# Reshaping a nanobody around a leucine on a CENP-V/GFA protein

One leucine, on a β-strand of the target, lay where all three binding loops of the starting nanobody met. That target was a CENP-V/GFA domain-containing protein from Alphaproteobacteria, possibly a single domain of a longer chain. Nothing here was measured: the structures were modelled, and each effect rests on a computed assessment of the interface.

Target sequence: MADARCSCGALRLMLSEPAKLVVACHCLDCQRRTGAPFGVGAFYPVDAVAISGTSKEFTREAASGGKVHTYFCPSCGSSVYWKADNLPSFVGVAVGAMADPKFPAPARSVFEQSKHDWVQIEGAEHFQQSSAAKNSN

Starting nanobody: QVQLAETGGGLVQPGGARTLSCAASESLDDIVIVGWYRQAPGKPRELVAEIILGVKKFYGDSLKGRFTISRDNAANTVNLQMNNLAPEDTALYYCNALKKEGRRYRNYWGQGTQVTVSS

Residues are numbered sequentially along each chain, with no antibody scheme. The leucine was target L21, and it touched the nanobody's V32 and I33 in CDR1, L53 in CDR2 and Y105 in CDR3. Nearby, nanobody E50 formed a salt bridge with target R108.

All mutations were in the nanobody. Each variant was built from and compared with the current lead, initially the starting design, and its mutations were kept only if it came out ahead.

## Y105V

Y105V was predicted to be severely damaging. The CDR3 tyrosine had rested against target L21, P106 and A107 and hydrogen-bonded to the backbone of V22. With valine, no reliable binding arrangement emerged. A short, branched side chain probably could not span the gap between the target's strand and loop as the ring had.

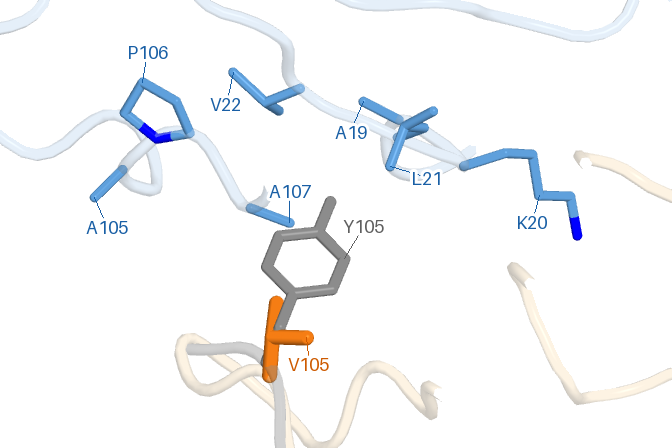
Y105V beside target L21, V22, P106 and A107, with the old side chain in gray, the new one in orange and target residues in blue. In every panel, a dashed line is a polar contact in that particular model; the text follows the consensus of the predictions, so the two can differ.

## I52G and Y105W

Together, I52G and Y105W were expected to hurt. The tryptophan kept the tyrosine's packing partners and added target V22, but hydrogen-bonded to the backbone of target A105 instead. In CDR2, I52 had only grazed target L21 and R108, and glycine made no consistent contact. Nanobody K56 also lost target N86. Either the larger ring or a loop loosened by glycine could have been responsible.

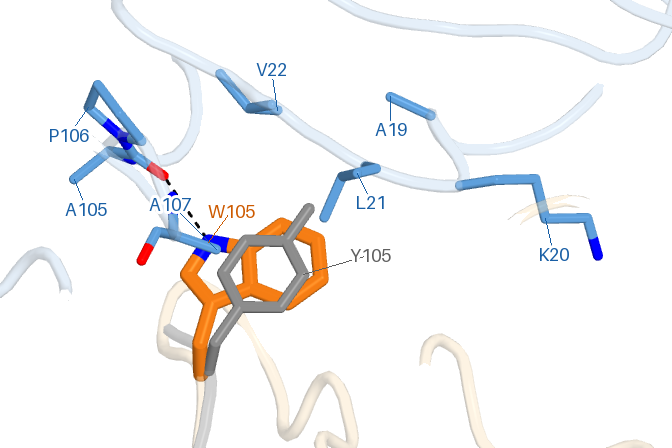
Y105W among target L21, V22, A105, P106 and A107.

## L53P

The predicted effect of L53P was strongly negative. This CDR2 leucine had nestled into a hydrophobic patch formed by target L21, F43, L87 and F90, and the proline variant could not be placed with confidence. Proline has little reach and constrains the backbone, so it may have both vacated the patch and bent the loop.

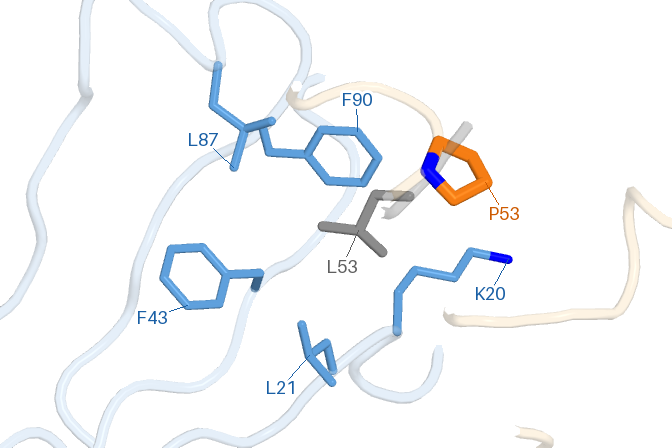
L53P near target L21, F43, L87 and F90, with the variant laid onto the earlier design's pose.

## L53Q and K56T

With L53Q and K56T, the nanobody was predicted to bind far more weakly. L53 had covered the hydrophobic patch while K56 lay along target N86 and L87, but the variant had no dependable pose. Glutamine's polar amide seems a poor match for leucines and phenylalanines, although the shorter side chain at 56 may have contributed too.

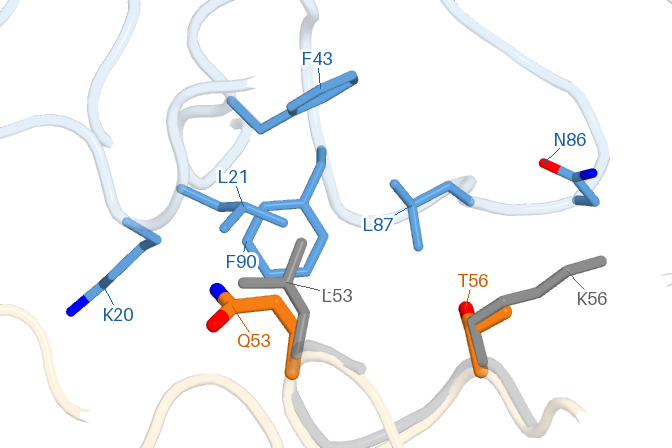
L53Q and K56T near target L21, F43, N86, L87 and F90, with the variant laid onto the earlier design's pose.

## R104L and Y105T

The pairing of R104L and Y105T was predicted to be very harmful, and its placement on the target was uncertain. R104 had made only glancing contact with target A105, E122 and G123, whereas Y105 had been closely engaged. Threonine is shaped much like valine, so losing the ring was the likelier cause, though the two mutations were not separated.

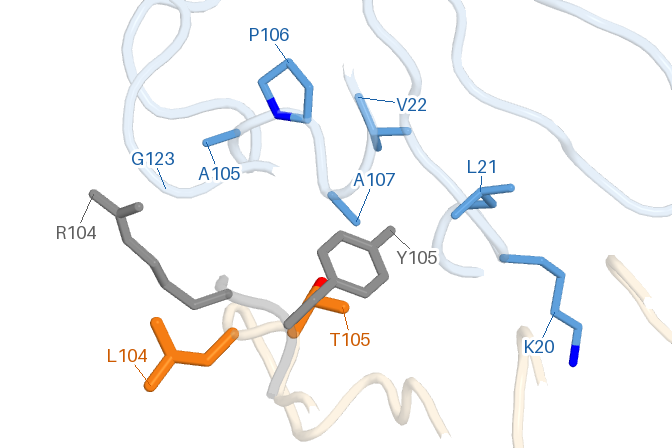
R104L and Y105T near target L21, V22, A105, P106, A107 and G123.

## V32A and K56L

V32A with K56L was expected to help, and this variant became the current lead. Alanine at 32 kept target L21 but let go of K20. Leucine at 56 met the same target residues as lysine had, N86 and L87, and an uncharged, hydrophobic side chain plausibly suited L87 better.

CDR3 adjusted as well: Y105 traded packing with target P106 for V22, and K100 lost a hydrogen bond to the backbone of target A19. The predicted gain could not be assigned to either mutation alone.

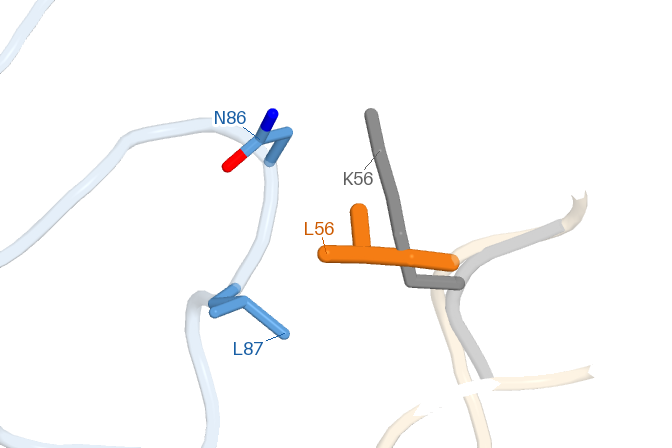
K56L beside target N86 and L87.

## I52Y

I52Y was predicted to be harmful. Where isoleucine had skimmed target L21 and R108, tyrosine pressed against both and reached V110. However, the nanobody shifted on the target, and Y105 lost its packing with V22. The added bulk may have won local contact at the expense of the overall fit.

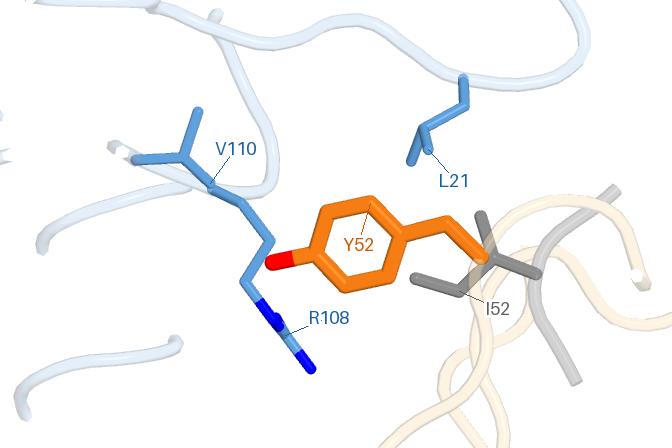
I52Y against target L21, R108 and V110.

## Y105F

Y105F was predicted to bind more tightly, and it joined V32A and K56L in the current lead. Removing the hydroxyl cost the hydrogen bond to target V22, but the ring kept L21, V22 and A107 and added K20. The ring therefore seemed to be what mattered. A partly buried hydroxyl must shed water, and this one's hydrogen bond may not have repaid that cost.

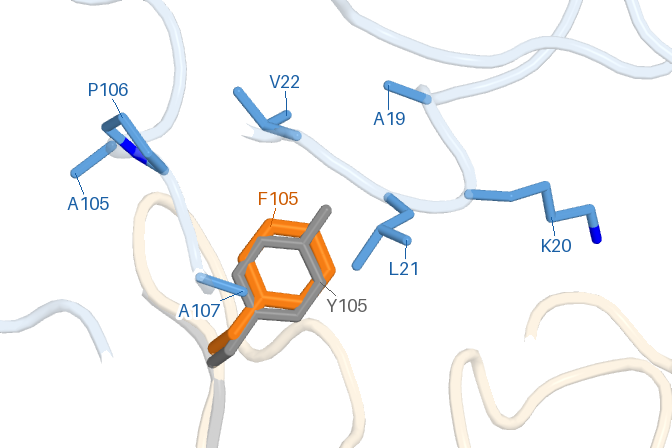
Y105F among target K20, L21, V22 and A107.

## K57I and K100L

Combining K57I and K100L was predicted to be advantageous, so both were carried into the current lead. Position 57, in CDR2, had no stable target contact before or after. In CDR3, K100 had touched target P18 and P104, and leucine kept only P104. The contacts did not explain the gain, though a nonpolar side chain might sit more comfortably against a proline ring.

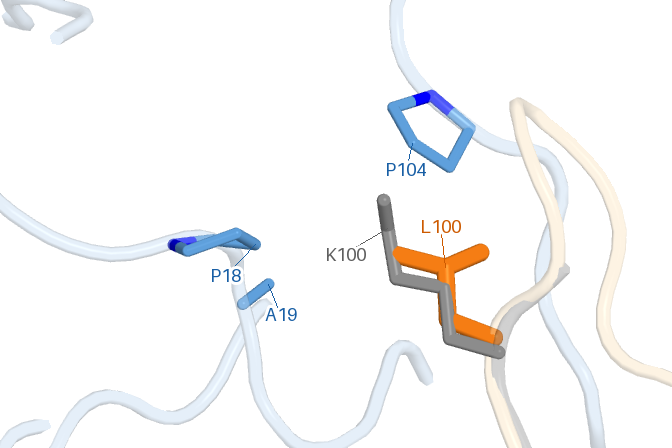
K100L near target P18, A19 and P104.

## L56F and F105M

L56F plus F105M was expected to hurt badly. Phenylalanine at 56 still met target N86 and L87, but methionine at 105 held only A107, giving up K20, L21 and V22. The pose moved: nanobody L100 picked up target A19, L53 lost K20, and R103 lost a backbone hydrogen bond with target A105. A flexible chain was probably a poor substitute for a flat ring, though extra bulk at 56 could also have displaced the nanobody.

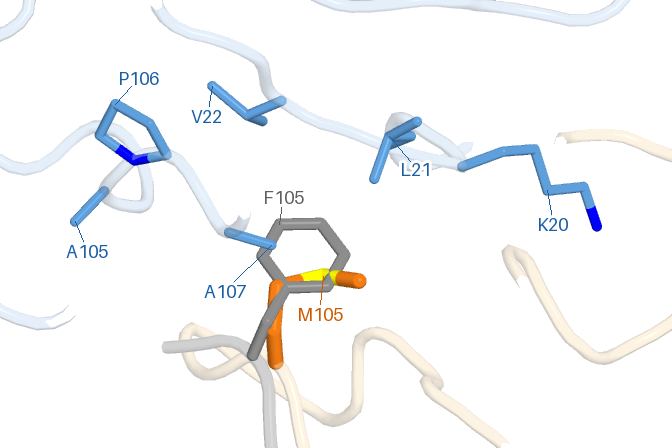
F105M near target K20, L21, V22 and A107.

## L56S

For L56S, the predicted effect was negative. Leucine had sat snugly against target N86 and L87, which serine could only brush. This single mutation showed that position 56 contributed in its own right, presumably through a side chain long enough to cover L87.

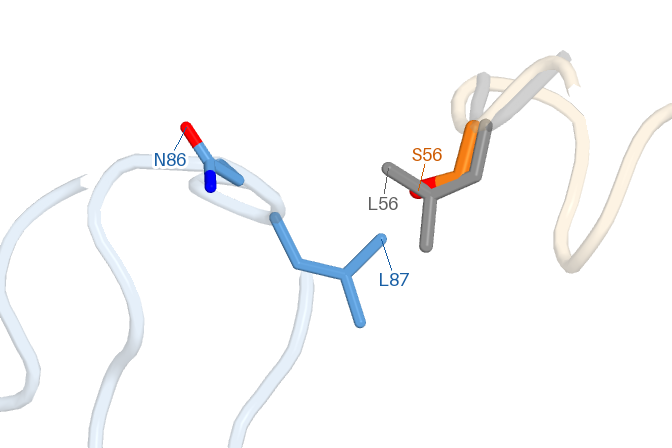
L56S beside target N86 and L87.

## F58H and R104E

F58H and R104E were jointly predicted to be highly damaging. In CDR2, F58 had leaned on target A132, while histidine made just a faint contact with F111. Glutamate at 104 lost the arginine's light contacts with target A105 and E122. The nanobody shifted, and R103 lost its backbone bond to target A105. Repulsion from target E122 and a smaller, more polar ring at 58 were both plausible causes.

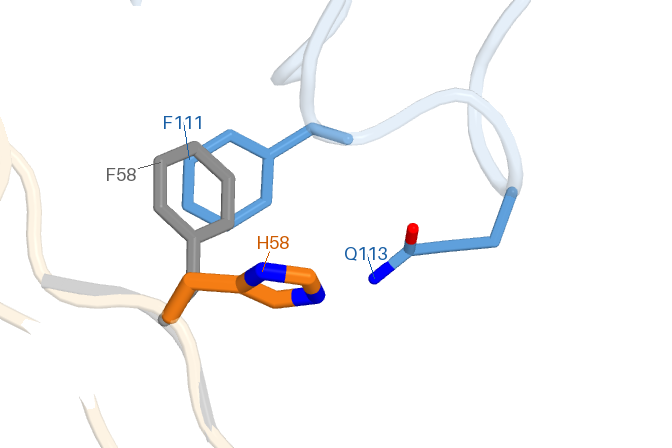
F58H near target F111 and Q113, with the old binder laid onto the new pose.

## I33L and L98F

The variant carrying I33L and L98F was predicted to bind much more weakly. Leucine at 33 kept target L21 and R108. Position 98, in CDR3, went from slight contact with target L21 and A107 to firmer contact with R108 and E125. Those contacts hardly accounted for so large a drop, although the new ring may have crowded R108, the salt-bridge partner of nanobody E50.

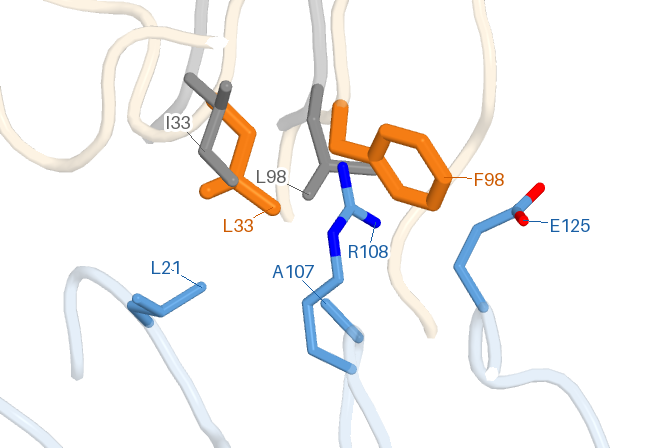
I33L and L98F near target L21, A107, R108 and E125.

## L53I and R103D

L53I with R103D was predicted to do substantial harm. Isoleucine kept target K20, L21 and F90 but missed F43 and L87. Aspartate at 103 preserved the backbone bond to target A105 but lost the arginine's packing and hydrogen bond with K102.

Nanobody V55 gained target F90, while A32, L56 and F105 lost L21, N86 and K20, respectively. Either mutation could have mattered, but the thinner coverage of the patch suggested that position 53 needed leucine's shape as well as its hydrophobicity.

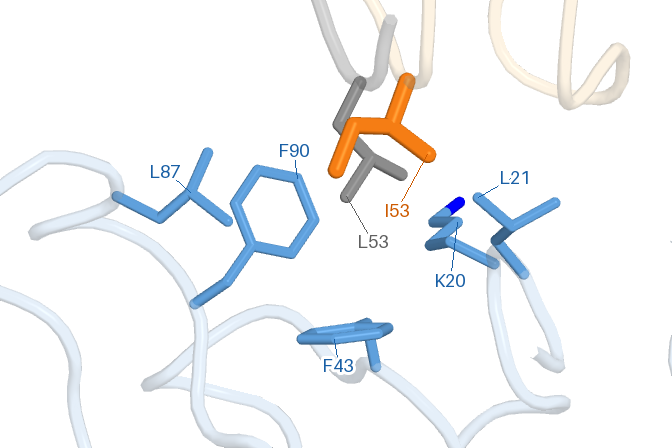
L53I against target K20, L21, F43, L87 and F90.

## L100D and R103E

The predicted effect of L100D and R103E was sharply negative. Aspartate at 100 left target P104 and only grazed P18 and A19. Glutamate at 103 lost the hydrogen bonds to target K102 and A105, and merely brushed P104. As the pose shifted, nanobody L98 gained target A107 and A32 lost L21.

An acid might look attractive near target K102, but the arginine had bonded to that residue's backbone, probably at a carbonyl oxygen. A carboxylate cannot donate such a bond.

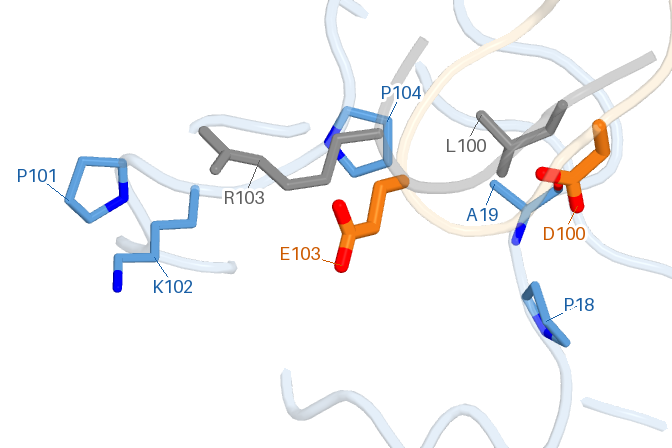
L100D and R103E near target P18, A19, P101, K102 and P104.

## The final design

The best design carried V32A, K56L, K57I, K100L and Y105F. It was predicted to bind far more tightly than the starting nanobody, and its interface was modelled with confidence.

Final nanobody: QVQLAETGGGLVQPGGARTLSCAASESLDDIAIVGWYRQAPGKPRELVAEIILGVLIFYGDSLKGRFTISRDNAANTVNLQMNNLAPEDTALYYCNALKLEGRRFRNYWGQGTQVTVSS

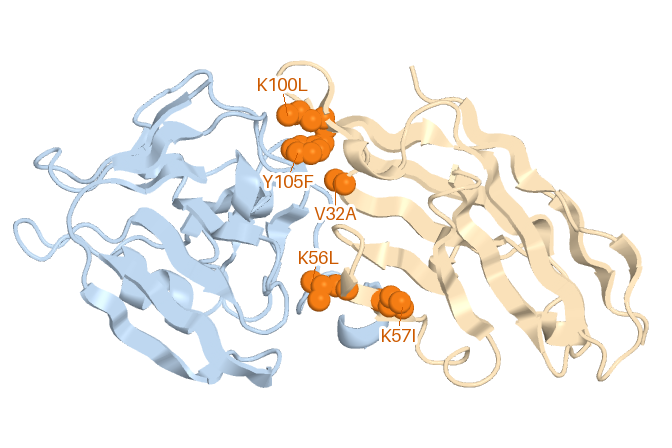
The whole final complex, with the target in pale blue, the nanobody in pale orange and the side chains that differ from the start as orange spheres.

## What this target wants

The predictions favored a close hydrophobic fit around target L21. Nanobody L53 filled the patch extending to F43, L87 and F90, while F105 lay against K20, L21, V22 and A107. Leucine at 53 and phenylalanine at 105 were the best of the options tried. A32 and I33 completed the enclosure, and position 56 preferred leucine to serine beside target L87.

Around this core, the favored design placed nanobody L100 against target P104 and F58 against A132. Its polar links included the E50 salt bridge to target R108 and a D29 hydrogen bond to K20, neither tested by mutation, along with the R103 bonds to the backbone of target K102 and A105.

The predictions argued against non-aromatic residues at 105, proline at 53 and tyrosine at 52. More tentatively, since these came in pairs, they disfavored glutamine or isoleucine at 53, phenylalanine at 98, and acids at 100, 103 or 104. Keeping the core well seated appeared to matter more than adding contacts.